The target is a ChrR-like cupin domain-containing protein from Pseudomonadota.

Target sequence: MSAGITTTPAGDLLANIHELEWLDVGGGTQFKILRLCEKTGQWALYVHMAPGARFQAHRHEGTGQFFIMSGELIYDVGTAAQGTYGFEPIFAEHRDAHCVVETEMLFLGEGAVTYFTPEGDIDYVFNAMTLKAAQAGDGQLDIGPEG

Starting binder sequence: GKEEVLSRLAKEFLENVKNANGSRKKRYDATSKFAEELYEDYKDDDVLLAVFIVVVSHAVQFVVDILAGKASVGDSDAQYNLLMEIYRDIVANN

Co-folded model of the target and the binder:
Amino acid sequence: MSAGITTTPAGDLLANIHELEWLDVGGGTQFKILRLCEKTGQWALYVHMAPGARFQAHRHEGTGQFFIMSGELIYDVGTAAQGTYGFEPIFAEHRDAHCVVETEMLFLGEGAVTYFTPEGDIDYVFNAMTLKAAQAGDGQLDIGPEG
Amino acid sequence: GKEEVLSRLAKEFLENVKNANGSRKKRYDATSKFAEELYEDYKDDDVLLAVFIVVVSHAVQFVVDILAGKASVGDSDAQYNLLMEIYRDIVANN
């Protein structure tokens, strides 16, 4: 039984972020995993970005959705201030997602996010399977600029 | 029908993974371009699109795993069977 998460046999879920642990994923970013569904490829995170945090260049192989709870996310599309809902369509590619001030958001993903090195080579794939491994302590997540 | 189209999708992706040549980036780029070409066929049917997203996620992961030595092209039949099970599960729940 995971602390901070209540589930039913039918698949209902409550996840209280105040009872969940942060997973450090590099580049000044930490996640709390709210939900993982390998069969549908859906996953949900609560995201914290320290001031100056930055994501590696990446491409969504599915979709992404987010809501900015505090701070602001700066990326190719523009600046998403607190209270902004964002939608990232399938195949969306972003190179310089970062924040200046401490930022927190809800992020809902589908499928994979492919991350690239600064040289443009494939670094790794981020999806429900890699998140599950990281939650179990069997893998390493690192979405920061240095891999 | 839809199952037949998605069976073809899974087979074509896995064949592309098996035949990828060149650098790691070139192999990913070929798979990614293939996904973009096929997307137009699936984008207007919610069930097909949901399966497409999961199939692409597994295909891209498989490419990276093969290139990293964590999987082999000989695992393609098992990957196909997994993808078809995912399709049936999504259909049953929609």

All structures and binding effects described here are computed, and none come from measurements.

Does the Y28I mutation make this design a weaker binder of the target?

Prediction: Yes, a weaker binder. In the parent, which for now is the starting design, Y28 on the binder's second helix hydrogen-bonds to target R59 and E61 and rests against E61, T114, F116 and I122. The mutant cannot be placed on the target with confidence. Isoleucine has neither the flat ring nor the hydroxyl, so hydrophobicity alone seems insufficient here.

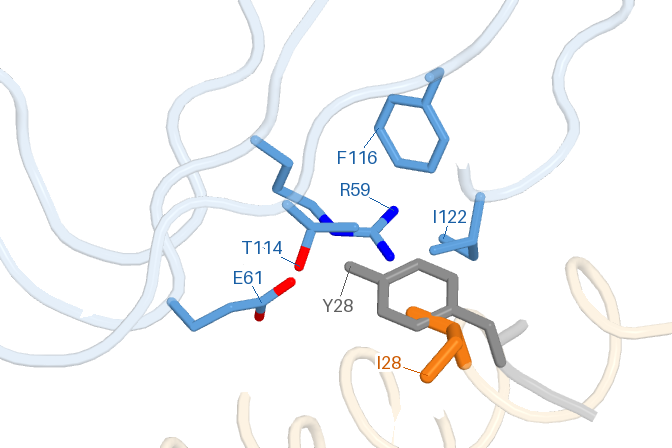
Y28I beside target R59, E61, T114, F116 and I122, with the old side chain gray, the new one orange and target residues blue. Dashes in these pictures mark polar contacts in a single prediction; the text counts only contacts that most of the models share.

Do Y28A and E36Q together improve, impair or maintain binding?

Prediction: They likely impair it. Binder E36, also on the second helix, forms a salt bridge with target R59 and lies against F91. Glutamine removes its charge while alanine strips away the Y28 ring, and no reliable bound arrangement emerges. Both mutations take a partner from target R59, but their effects cannot be separated.

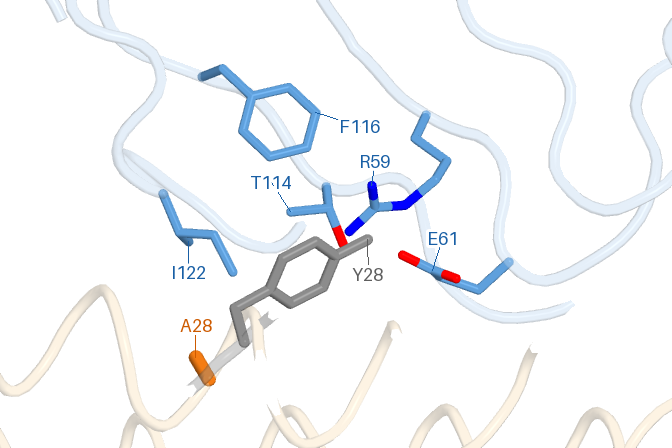
Y28A with target R59, E61, T114, F116 and I122.

Would V60K be a step backward for this binder?

Prediction: Yes, binding worsens. V60, on the binder's third helix, sits against target E61 and V125. A lysine might seem a natural partner for that glutamate, yet the model finds no convincing complex. Burying a charge beside V125 may cost more than a salt bridge could repay.

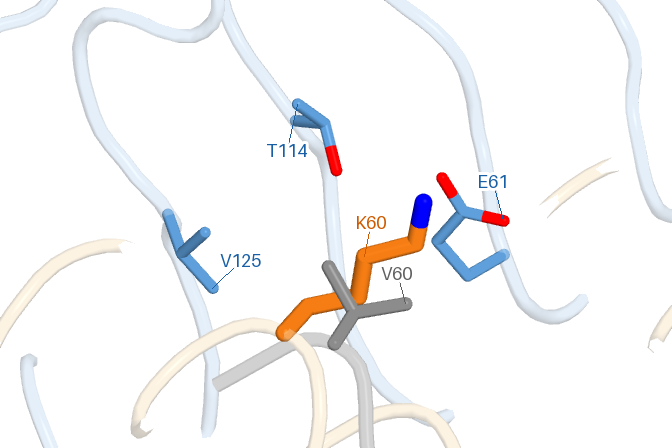
V60K near target E61, T114 and V125.

Should the E36F mutant be considered a downgrade from the parent?

Prediction: Yes, a downgrade. Phenylalanine could in principle stack on target F91, but it cannot replace the salt bridge from binder E36 to target R59, and the mutant's position on the target becomes uncertain. The negative charge probably matters, as it may have in the mutant carrying E36Q.

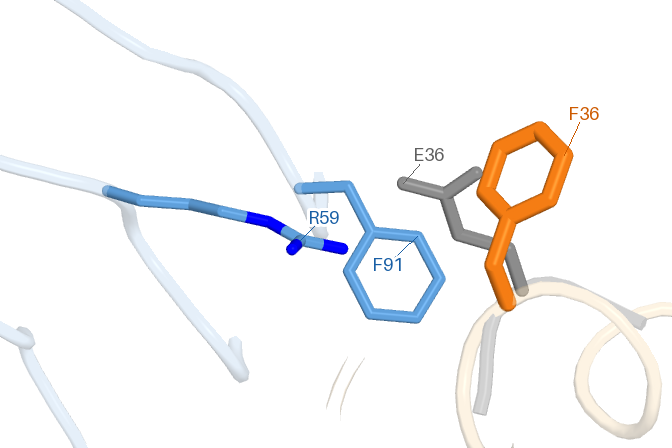
E36F next to target R59 and F91.

Is binding to the target worse or better with R24V?

Prediction: Neither; it is about the same. R24, on the binder's second helix, leans on target D121 and I122 and hydrogen-bonds to the backbone of I122 and D123. Valine keeps no lasting contact, and neighboring binder K25 loses its backbone hydrogen bond to target D121. These interactions apparently add little, so the parent stays.

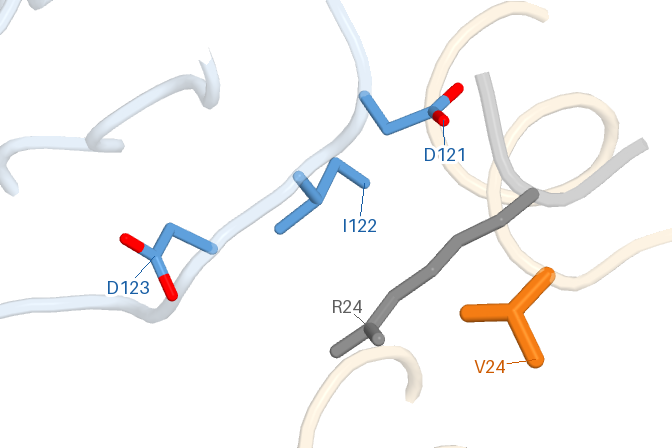
R24V alongside target D121, I122 and D123.

Does combining Y28H with Y39G compromise binding relative to the parent?

Prediction: Yes, it compromises it. Histidine offers a smaller, more polar ring in place of binder Y28. Glycine removes the Y39 ring that covers target I90 and F91, and may also loosen the binder's second helix. The complex is no longer modelled with confidence, and either mutation could be responsible.

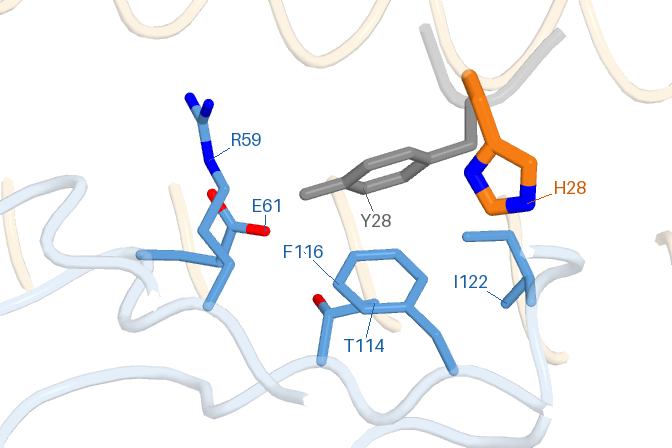
Y28H, with the mutant overlaid on the parent's pose, among target R59, E61, T114, F116 and I122.

Do S32T and Q61I make this a weaker binder?

Prediction: Not weaker, just about equivalent. On the second helix, binder S32 hydrogen-bonds to target R59, whereas threonine only grazes R59 and E61. On the third, binder Q61 touches target V125 and hydrogen-bonds to N127; isoleucine lies against both without that bond. Binder K25 also loses contact with target D121. These hydrogen bonds look dispensable, though the new packing may offset their loss. Neither mutation is kept.

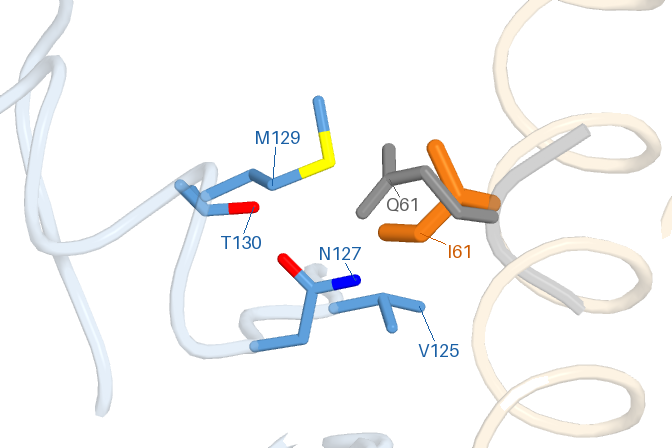
Q61I with target V125, N127, M129 and T130.

Is S57F likely to improve, impair or maintain binding?

Prediction: It likely impairs it. Binder S57, on the third helix, fits against target G111 and A112, small strand residues that let the helix come close. With phenylalanine there is no dependable docked structure, probably because the ring is too bulky for that gap.

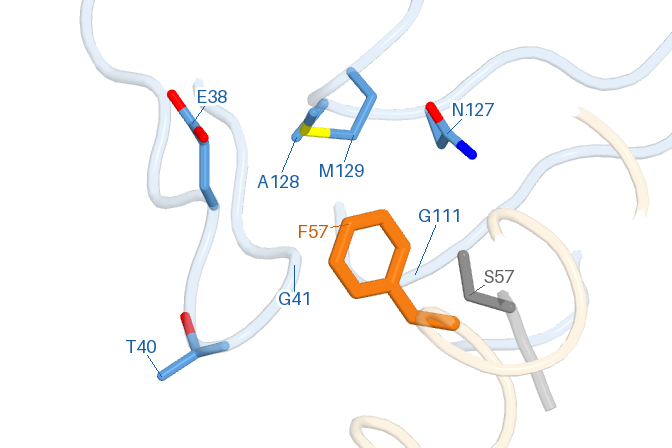
S57F amid target T40, G41, G111, N127 and M129.

Would R24L with I53Y be a step backward?

Prediction: Yes, binding worsens. I53, on the binder's third helix, nestles against target G62, I90 and E110, while leucine at binder position 24 gives up arginine's hydrogen-bonding group. The mutant has no well-defined placement. Since R24V is tolerated, suspicion falls on the larger tyrosine, although this pair does not isolate it.

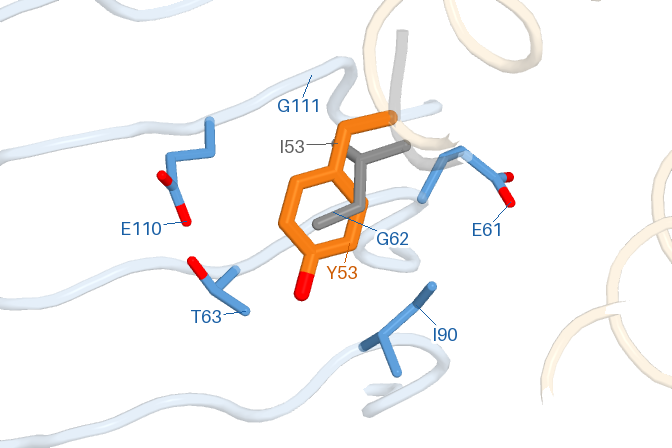
I53Y near target G62, I90, E110 and G111.

Should we count the I53H mutant as a downgrade from the parent?

Prediction: Yes, a downgrade. Histidine could conceivably hydrogen-bond to target E110, but no trustworthy complex results. Like tyrosine, it puts a flat ring with polar atoms where isoleucine meets target G62 and I90, which suggests that the site prefers an aliphatic side chain.

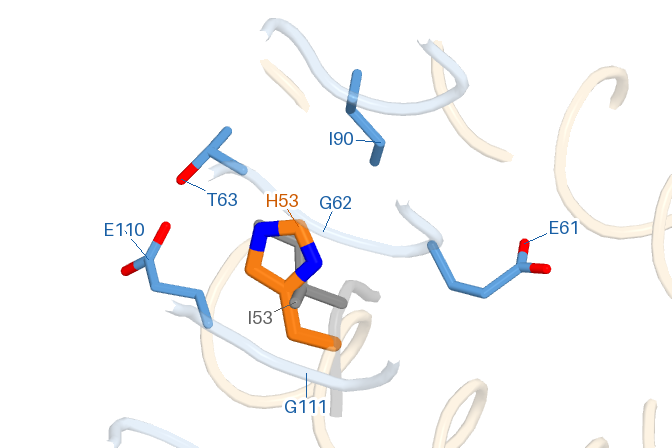
I53H beside target G62, I90, E110 and G111.

Is binding worse or better with V60F?

Prediction: Worse. Phenylalanine keeps binder position 60 hydrophobic but adds considerable bulk where valine meets target E61 and V125. The model cannot settle on a bound arrangement, so it offers no dependable contacts to explain why this parent takes the ring poorly.

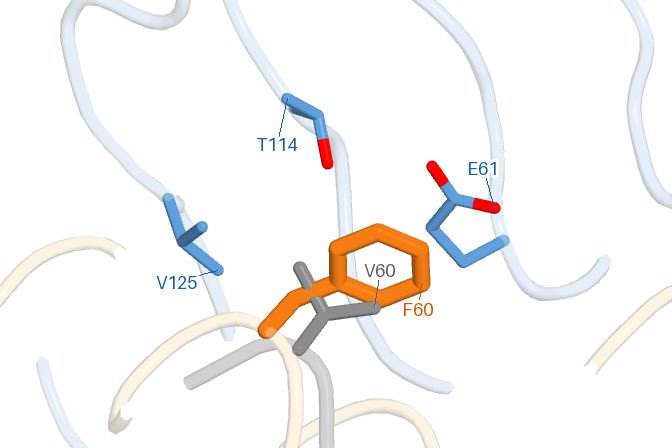
V60F with target E61, T114 and V125.

Does S57D compromise binding relative to the parent?

Prediction: No, it is an improvement. Aspartate retains the serine's contacts with target G111 and A112 and also reaches N127, forming a hydrogen bond. Elsewhere, binder D89 gains a salt bridge with target K39. Unlike phenylalanine, aspartate seems small enough for the gap, and its carboxylate suits the asparagine's amide. The S57D mutant becomes the parent.

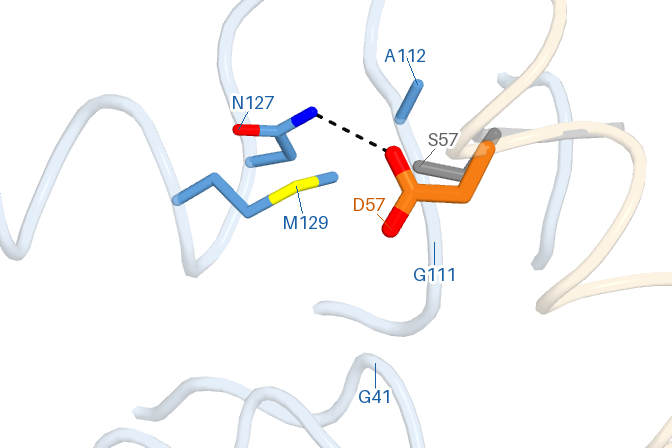
S57D among target G111, A112, N127 and M129.

Does Y28F make the new parent a weaker binder?

Prediction: Yes, a weaker binder. The ring still rests on target T114, F116 and I122, but without the hydroxyl its hydrogen bonds to R59 and E61 disappear. Binder V60 also loses touch with target E61, while binder S32 gains a backbone hydrogen bond to target R59. Together with the earlier mutations at position 28, this suggests that the ring helps seat the binder and the hydroxyl adds to the predicted affinity.

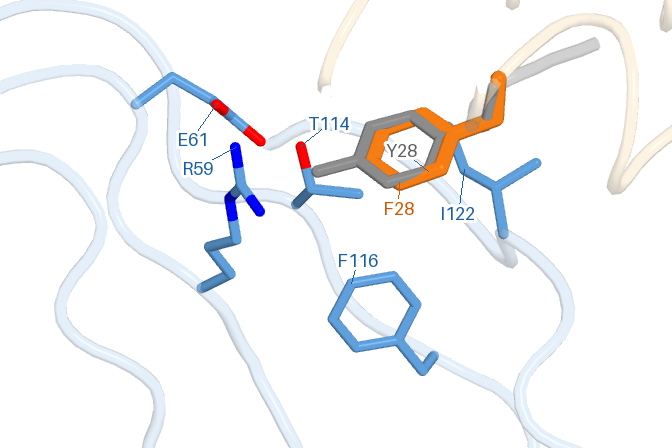
Y28F against target R59, E61, T114, F116 and I122.

Do H58Q and V60F together improve, impair or maintain binding?

Prediction: They likely improve it, and by a large margin. On the third helix, binder H58 lies against target M129, whereas glutamine only brushes E38 and M129. F60 keeps the valine's contacts with target E61 and V125 and extends to A112 and T114, plausibly covering the strand surface more fully.

The surroundings adjust too. Binder K25 trades its backbone hydrogen bond to target D121 for a salt bridge, and K70, in a binder loop, pairs with target D138. Binder Y28 gains contact with target V125 but loses its hydrogen bond to E61, and binder R24 comes off target I122.

Recall that V60F alone lowers predicted binding in the starting design. Here it has both D57 and Q58 for company, and either may help the helix accommodate the ring, so neither new mutation earns the credit alone. Both join S57D in the parent.

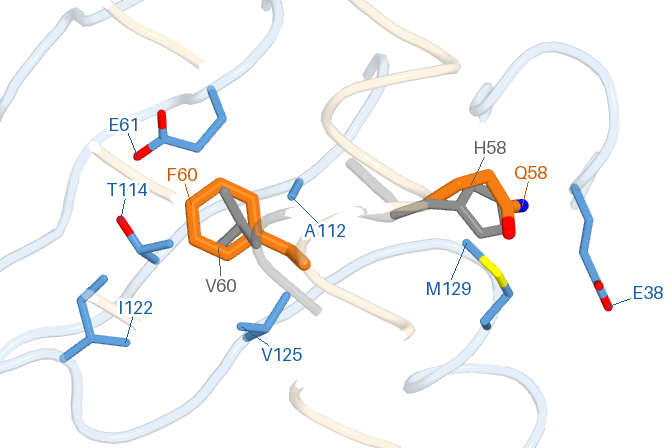
V60F and H58Q with target E38, E61, A112, T114, V125 and M129.

Would L49Y be a step backward for this binder?

Prediction: Yes, binding worsens sharply. L49, on the binder's third helix, makes only glancing contact with target I90. Tyrosine presses against I90 and E110 and hydrogen-bonds to E110, and binder D57 now touches target M129. These added contacts do not explain the decline, and they warn us that more contact need not mean stronger predicted binding.

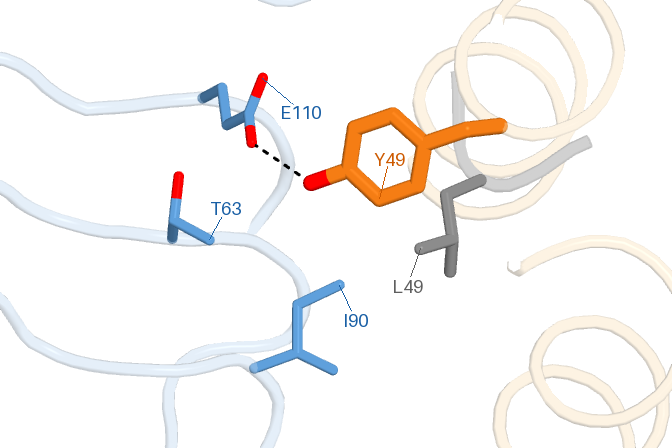
L49Y near target T63, I90 and E110.

Is the mutant carrying F52Y and V56R a downgrade from the parent?

Prediction: Yes, a severe downgrade. Both positions lie on the binder's third helix, where F52 covers target I90 and F91 and V56 scarcely reaches target E61. The mutant yields no credible bound structure. A hydroxyl at a hydrophobic patch could be costly, as could a long, charged arginine crowded into the interface, and we cannot tell which matters more.

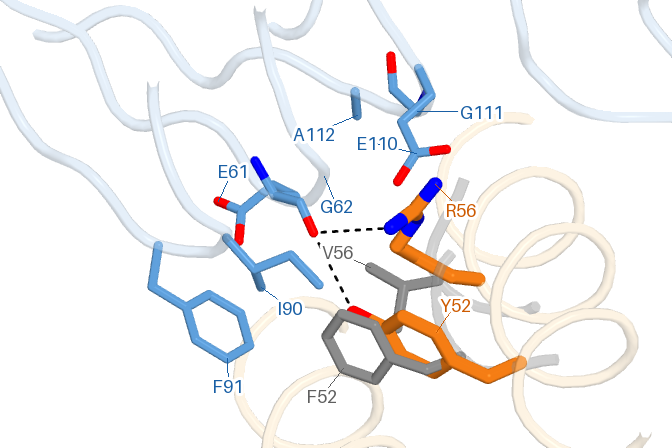
F52Y and V56R with target E61, G62, I90, F91 and E110.

Is binding to the target worse or better with D57E?

Prediction: Much worse. Glutamate still touches target G111 and N127 and now reaches M129, but the aspartate's hydrogen bond to N127 is gone, as is the salt bridge between binder K70 and target D138. With the charge unchanged, the extra methylene probably carries the carboxylate past its partner. The parent keeps D57.

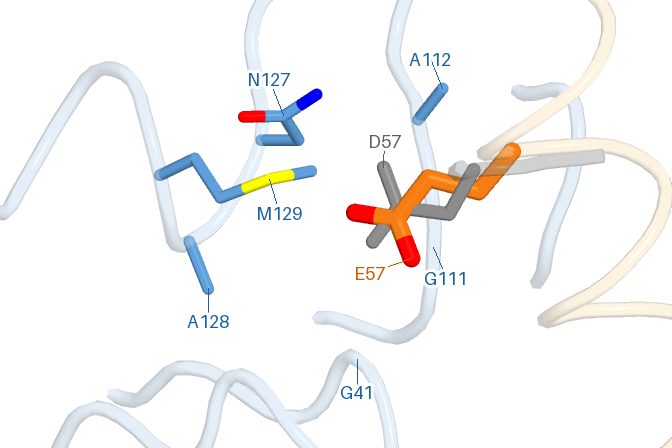
D57E beside target G111, A112, N127 and M129.

The best design overall carries S57D, H58Q and V60F. It is predicted to bind far better than the starting design, with a confidently modelled interface.

Final binder sequence: GKEEVLSRLAKEFLENVKNANGSRKKRYDATSKFAEELYEDYKDDDVLLAVFIVVVDQAFQFVVDILAGKASVGDSDAQYNLLMEIYRDIVANN

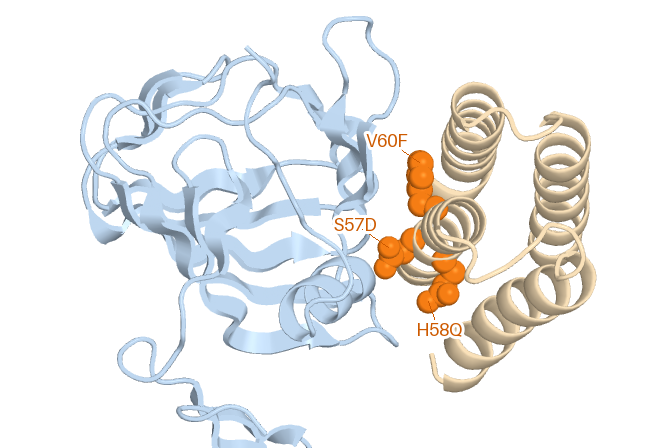
The whole final complex, with the target pale blue, the binder pale orange and the side chains that differ from the start shown as orange spheres.

What, then, does this target want from a binder? On the binder's second helix, the predictions favor tyrosine at 28, which ends up against target I122 and V125, and a negative charge at 36 for target R59. They favor keeping target I90 and F91 covered by binder Y39 and F52, though these are only mutated alongside other positions, and an aliphatic residue at binder position 53.

On the third helix, they favor a short hydrogen-bond acceptor, aspartate, at 57 for target N127. Phenylalanine at 60 is favored over target A112, T114 and V125, but only in the design that also has D57 and Q58. Binder K25 and K70 add salt bridges to target D121 and D138, while binder positions 24, 32 and 61 appear more forgiving.

The predictions argue against replacing binder Y28 or E36, and against tyrosine at 49, polar rings at 53, longer or bulkier side chains at 57, lysine at 60, and F52Y combined with V56R.